Side-chain choices in a minibinder against a YCII-related domain

The target is a bacterial YCII-related domain-containing protein.

Target sequence: MSDNYTWSYEDAQGAPMGELGMATVAFPTQADAEAWLSEEWGTLADAGVQAVTLRRGEEVVYGPMSLSPAD

Starting binder sequence: SNKVLIVSDDEYYFFDKKGTEIYAKIYEKDDSGVKYADAYVEAKDKYYDARITEDSDGFYVAYFINKKDNDYFMIVRAKVIKIQ

Predicted starting complex, target first:
Amino acid sequence: MSDNYTWSYEDAQGAPMGELGMATVAFPTQADAEAWLSEEWGTLADAGVQAVTLRRGEEVVYGPMSLSPAD
Amino acid sequence: SNKVLIVSDDEYYFFDKKGTEIYAKIYEKDDSGVKYADAYVEAKDKYYDARITEDSDGFYVAYFINKKDNDYFMIVRAKVIKIQ
């Protein structure tokens, strides 16, 4: 219970993008969250997301992780 | 576009759009097809833990994580290139 994984998103300026109109999705494992991202990164990028942070509940697991290493 | 050069079963090179070069040495492959690697990013002179996946269209997505330095990134939609 309470070990749901979620992604939070940032735009190119580093500002939070919490109201993208996309459904919030919670995942039971880190692997599930990462598999989802591998399929959805293009949709996120088209919506203006530049970086993502993986959370477990309120705890940051890792991130912000850029969708491009060139900076 | 991002590219990956597969040199051997366990040696991959990733290149981003700006020419960043990342050498990945794969040390483990799990039952789900995920590859785990030690990766060196030459421009940063720093090592990363890498997790590499291939989608059904033949593109690669790789996550690079250095928790000590809090330095995380991914390479998305890397297209396979080959040396011949």

Every structure here is predicted, and every verdict on binding is computed from those models rather than measured.

Q: The starting binder is our first parent sequence, the best design so far, and it has no reliable placement on the target. What does Y63F, in its sixth strand, do?

A: The edit is predicted to be damaging and is dropped. The binder still lacks a dependable pose, so no contacts explain the cost of removing the hydroxyl.

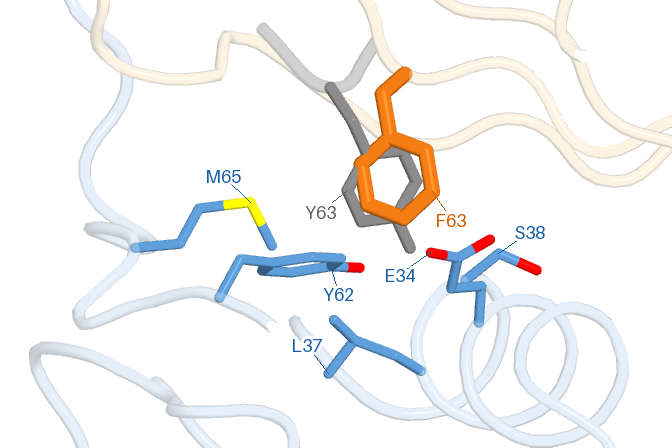
Y63F, with the old side chain gray, the new one orange, and target E34, L37, S38, Y62 and M65 blue. Dashes in these pictures mark polar contacts in a single prediction; some don't hold up in repeat predictions, and the text doesn't count them.

Q: Binder V76 lies in a loop and has no assignable contacts. What happens with the much bulkier V76W?

A: The prediction calls it damaging, and valine stays. The placement remains uncertain, leaving the cause unknown.

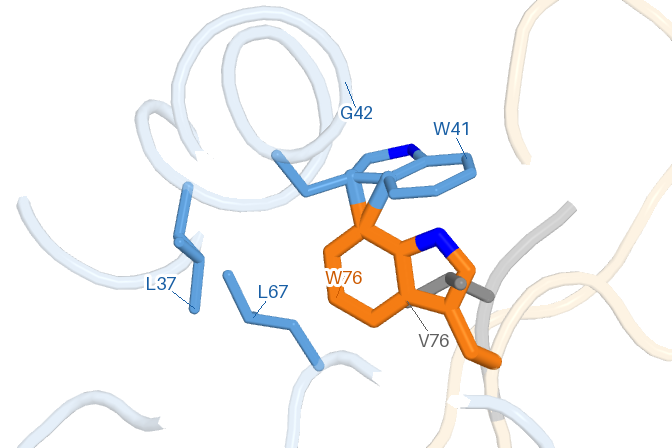
V76W beside target L37, W41, G42 and L67.

Q: What about V76I, which lengthens the same valine by one carbon?

A: This too is predicted to be damaging and is set aside. Again there is no trustworthy complex to interpret.

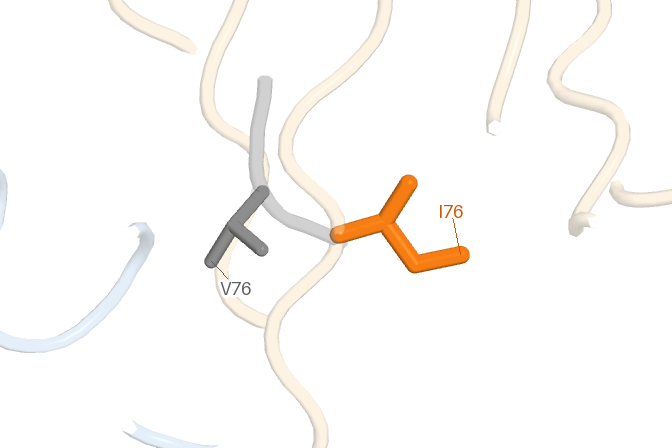
V76I with the binders superimposed and no target residue close enough to draw.

Q: D30K reverses a charge in the binder's third strand, where the aspartate has no established partner. How does it fare?

A: It is predicted to be strongly advantageous and enters the parent sequence. The binder now takes a definite pose, with K30 against target A31. The target helix there carries D32, E34 and E39, so trading a negative charge for a positive one may relieve repulsion, although no salt bridge to K30 appears.

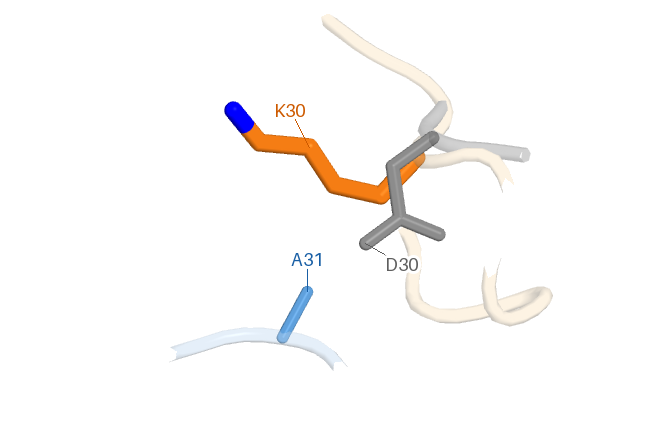
D30K near target A31, with the binders superimposed.

Q: Binder Y36, in the fourth strand, hydrogen-bonds to target E34. What follows from Y36V?

A: A strongly damaging result is predicted, so tyrosine stays. Valine makes no lasting contact, the pose shifts, and binder K30 and S32 lose interactions with target A31, as does binder V34 with target E34. The tyrosine's long polar reach probably helps align this edge of the binder.

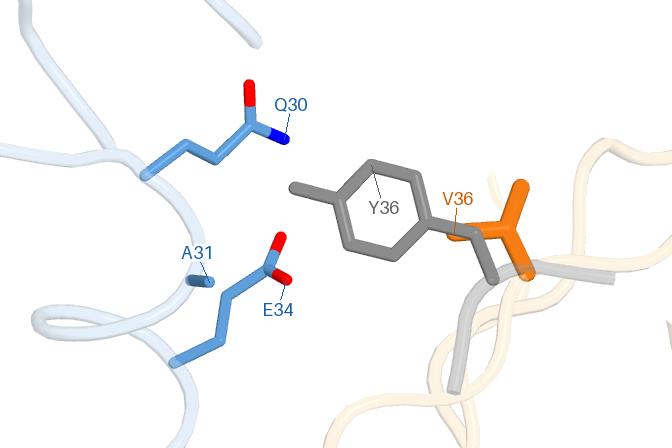
Y36V with target Q30, A31 and E34.

Q: In the same strand, binder V34 rests against target A31, E34 and A35. What does a positive charge do here, in V34K?

A: The edit is predicted to be severely damaging and is discarded. Lysine forms a salt bridge with target E34, and binder Y63 gains a hydrogen bond to target S38, but binder K30 and S32 lose their hold on target A31. A compact fit against the helix seems to be worth more than the charge pair.

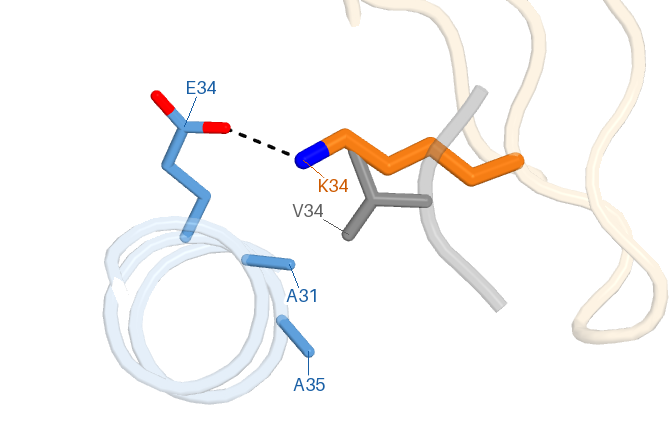
V34K with target A31, E34 and A35.

Q: Binder loop residue K18 hydrogen-bonds to the backbone of target D71. What is the effect of K18N?

A: It is predicted to be tolerated, with no real gain, so the parent sequence keeps lysine. Asparagine has no stable partner, while binder Y36 picks up contact with target A31. The lost bond involves the very end of the target chain and may contribute little.

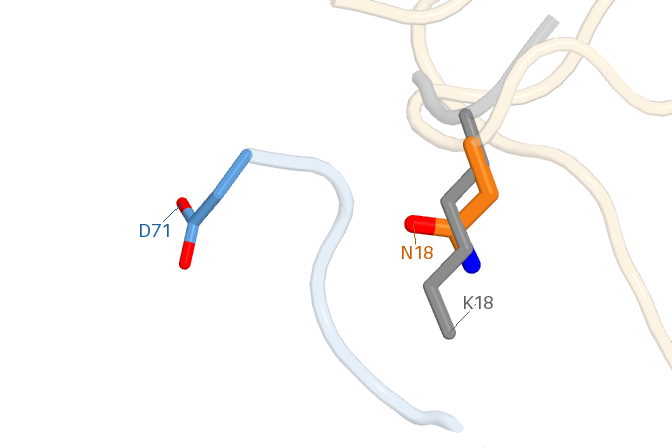
K18N and target D71.

Q: Binder S56, in another loop, hydrogen-bonds to target E39 through both backbone and side chain. How does S56H compare?

A: The prediction is essentially unchanged, so the edit is tolerated but not carried forward. Histidine preserves the bonding and also leans on target E39, suggesting that either polar side chain serves.

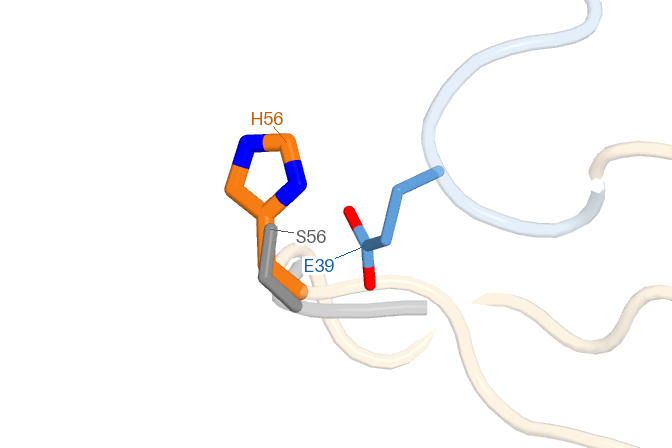
S56H and target E39.

Q: In the current parent sequence, binder Y63 hydrogen-bonds to the backbone of target E34 and S38 and lies against target E34, L37 and M65. What does Y63T do?

A: Threonine is predicted to be highly damaging and is rejected. No reliable pose survives. It retains a hydroxyl but is probably too short to reach the nonpolar surface of target L37 and M65.

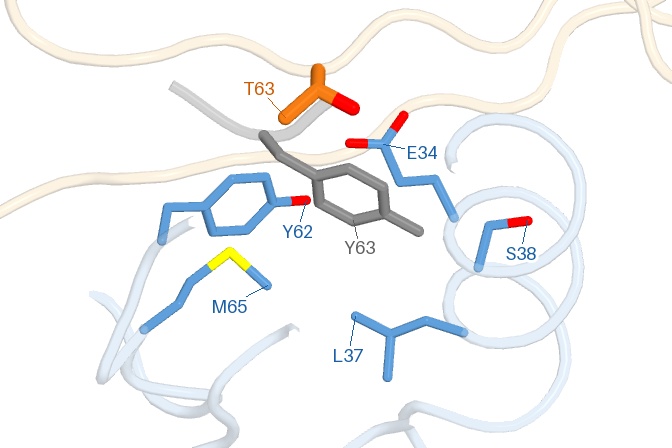
Y63T with target E34, L37, S38, Y62 and M65.

Q: Binder Y72, in the seventh strand, covers target Y62, G63 and M65. What happens with Y72K?

A: This step is predicted to be very damaging, and Y72 remains. The binder adopts a different pose, with the lysine against target W41. The original patch likely suits a flat ring better than a flexible, charged chain.

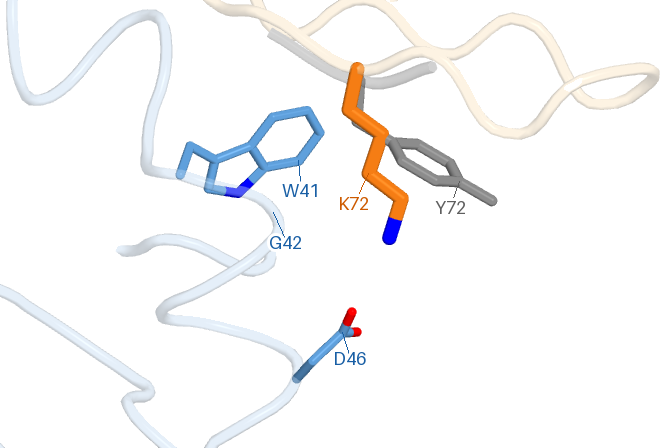
Y72K with target W41, G42 and D46, the binders superimposed.

Q: Binder V61, in the sixth strand, touches target S38 on the acidic helix. How does V61R turn out?

A: The computed effect is strongly damaging, so valine is kept. The binder can no longer be placed with confidence, perhaps because arginine is too large for this spot, whatever its charge offers.

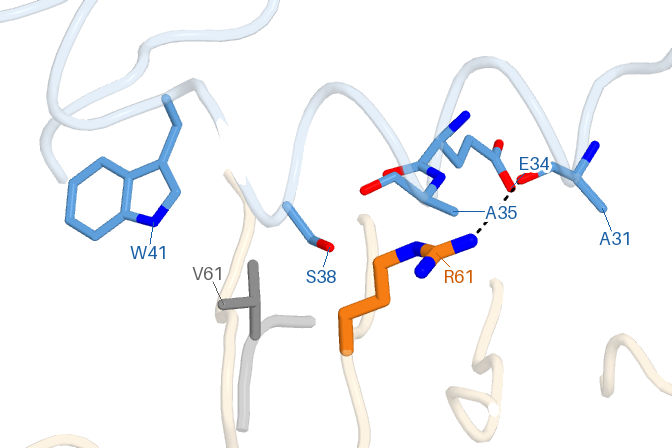
V61R with target A31, E34, A35, S38 and W41.

Q: Y63L puts a branched hydrocarbon in place of the binder tyrosine that contacts target E34, L37, S38 and M65. What is the result?

A: Leucine is predicted to be severely damaging and is not retained. The pose becomes uncertain. Hydrophobic character alone appears insufficient here, and reach or shape probably matters too.

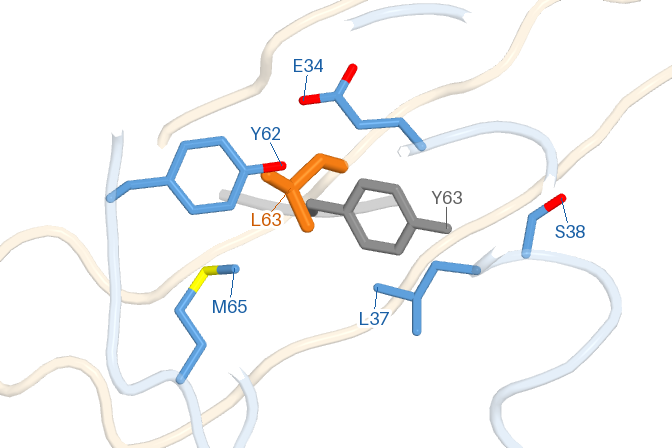
Y63L with target E34, L37, S38, Y62 and M65.

Q: Y36N replaces the binder tyrosine bonded to target E34 with another hydrogen-bond donor. How does it do?

A: It is predicted to be highly damaging, and the parent sequence stands. The variant has no dependable placement. Taken with Y36V, this suggests that a short side chain, polar or not, cannot span the distance to target E34.

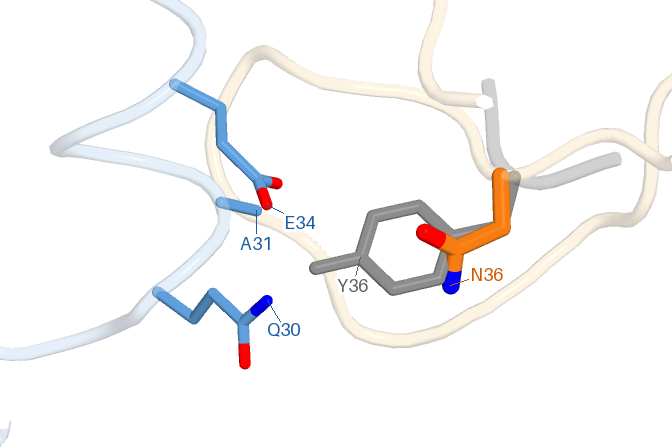
Y36N overlaid on the parent sequence's pose, with target Q30, A31 and E34.

Q: Binder V76 now sits against target W41. What comes of V76Q?

A: The edit is predicted to be advantageous and joins D30K in the parent sequence. Glutamine keeps the contact with target W41 and adds a hydrogen bond to the backbone of target L67, which plausibly explains the gain. Tryptophan and isoleucine lack its amide, but those steps precede D30K and are not a direct comparison.

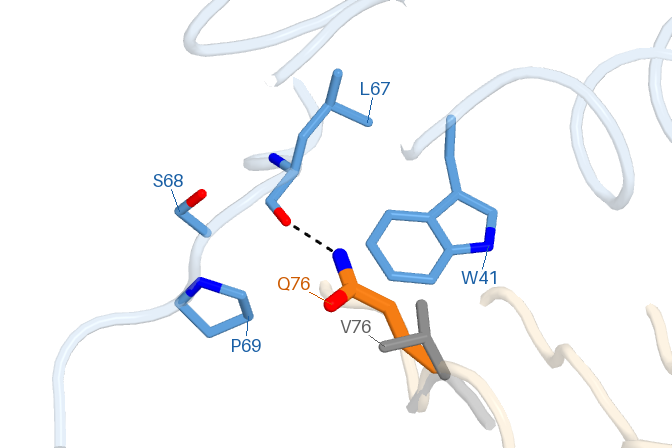
V76Q with target W41, L67, S68 and P69.

Q: Y72R offers a flat, charged group in place of the binder ring lying on target Y62, G63 and M65. What is the verdict?

A: Arginine is predicted to be strongly damaging and is dropped. The binder docks differently, with R72 touching target W41 and bonding to the backbone of target L67. As with lysine, a long cation seems a poor substitute for the aromatic ring.

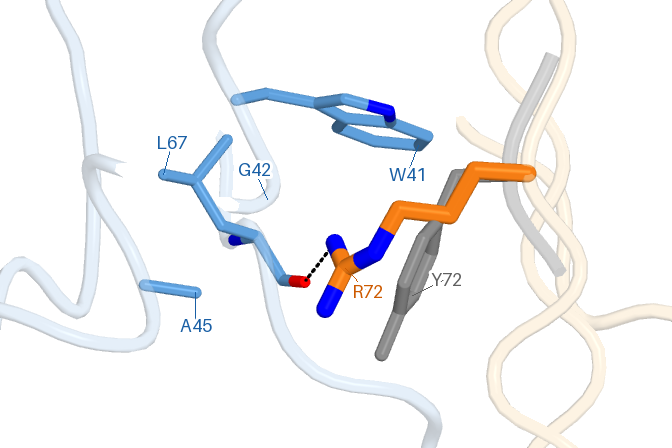
Y72R with target W41, G42, A45 and L67, the binders superimposed.

Q: Binder M74, in the seventh strand, nestles among target W41, M65 and L67. What does M74L change?

A: Although conservative, the edit is predicted to be very damaging, so methionine stays. Leucine reaches only target L67. Binder T53 gains a hydrogen bond to target S38, but binder K18, V34 and S56 lose interactions with target D71, A31 and E39, respectively. Methionine's longer, unbranched chain probably fills this hydrophobic patch better.

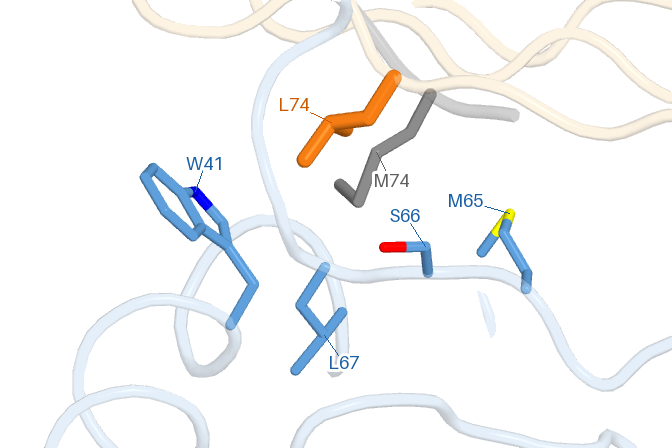
M74L with target W41, M65, S66 and L67.

Q: Next door, binder F73 only grazes target M65. What happens with F73R?

A: A severely damaging outcome is predicted, and the edit is left out. Arginine touches target A70, the pose shifts, and binder K18 and S32 lose contacts with target D71 and A31. The phenylalanine's own target contact hardly explains so large an effect, so it may instead support the binder's structure.

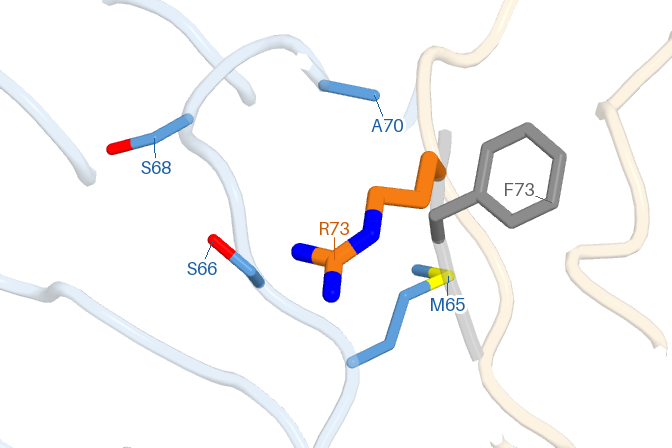
F73R with target M65, S66, S68 and A70.

Q: Binder Y63 bonds to the target helix backbone and presses on target E34, L37 and M65. How does Y63M fare?

A: Methionine is predicted to be tolerated, about level with the parent sequence, which keeps tyrosine. It contacts the same E34, L37 and M65 without the hydrogen bonds. Binder V61 gains contact with target W41, while binder V34 and M74 lose target A31 and L67. Methionine may reach where threonine and leucine cannot, implying that packing matters most here. The earlier Y63F result, from a binder without a settled pose, still cautions against dismissing the hydroxyl.

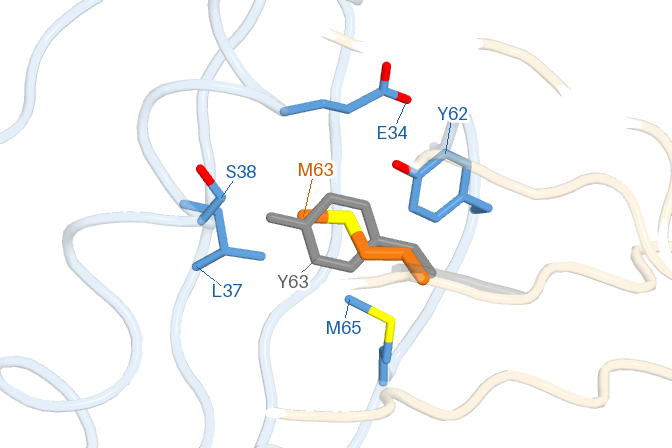
Y63M with target E34, L37, S38, Y62 and M65.

Q: Binder T53, in the fifth strand, lightly brushes target E34, A35 and S38. What does T53V, swapping a hydroxyl for a methyl, do?

A: This step is predicted to be advantageous and is carried forward. Valine settles against target S38, and binder Y72 gains contact with target P64. A nonpolar side chain of similar size likely seats more snugly against the helix.

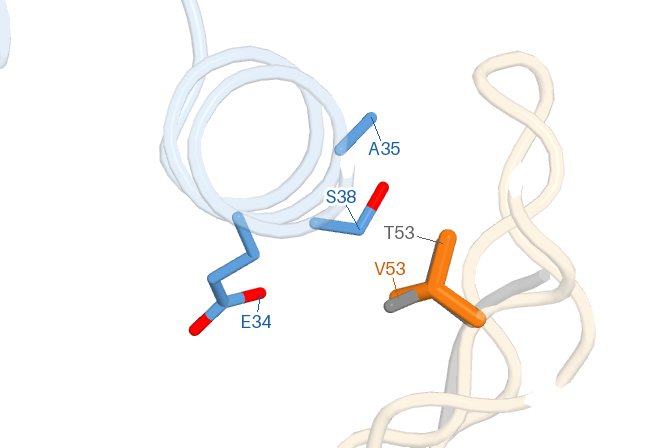
T53V with target E34, A35 and S38.

The best design overall combines D30K, V76Q and T53V. It has a confidently modelled interface and is predicted to be far better than the start.

Final binder sequence: SNKVLIVSDDEYYFFDKKGTEIYAKIYEKKDSGVKYADAYVEAKDKYYDARIVEDSDGFYVAYFINKKDNDYFMIQRAKVIKIQ

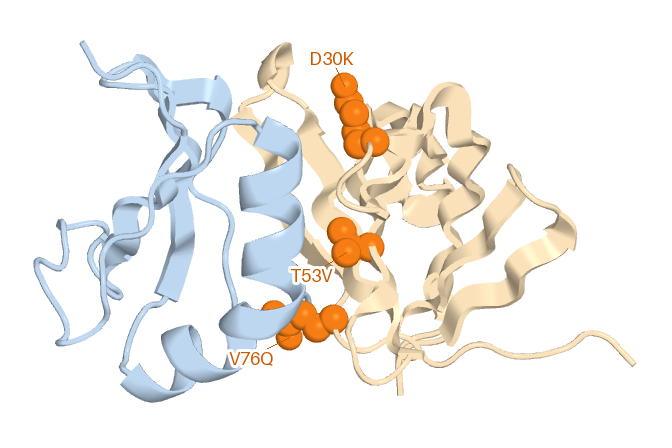
The whole final complex, with the target pale blue, the binder pale orange and the side chains that differ from the start as orange spheres.

Along the target's acidic helix, the predictions favor lysine over aspartate at binder position 30, compact valines at 34, 53 and 61, and a tyrosine at 36 that reaches target E34, which also pairs with binder R51. Across the target's more hydrophobic surface, formed by L37, W41, Y62, M65 and L67, they favor tyrosine or methionine at binder position 63, tyrosine at 72, phenylalanine at 73 and methionine at 74. Glutamine at binder position 76 adds a bond to the target backbone, while binder loop positions 18 and 56 appear more forgiving.

The predictions argue against long positive side chains at binder positions 34, 61, 72 and 73, despite the target's acidity, and against shorter or branched aliphatic replacements at 36, 63 and 74. On this target they favor a close fit in length and shape ahead of added charge.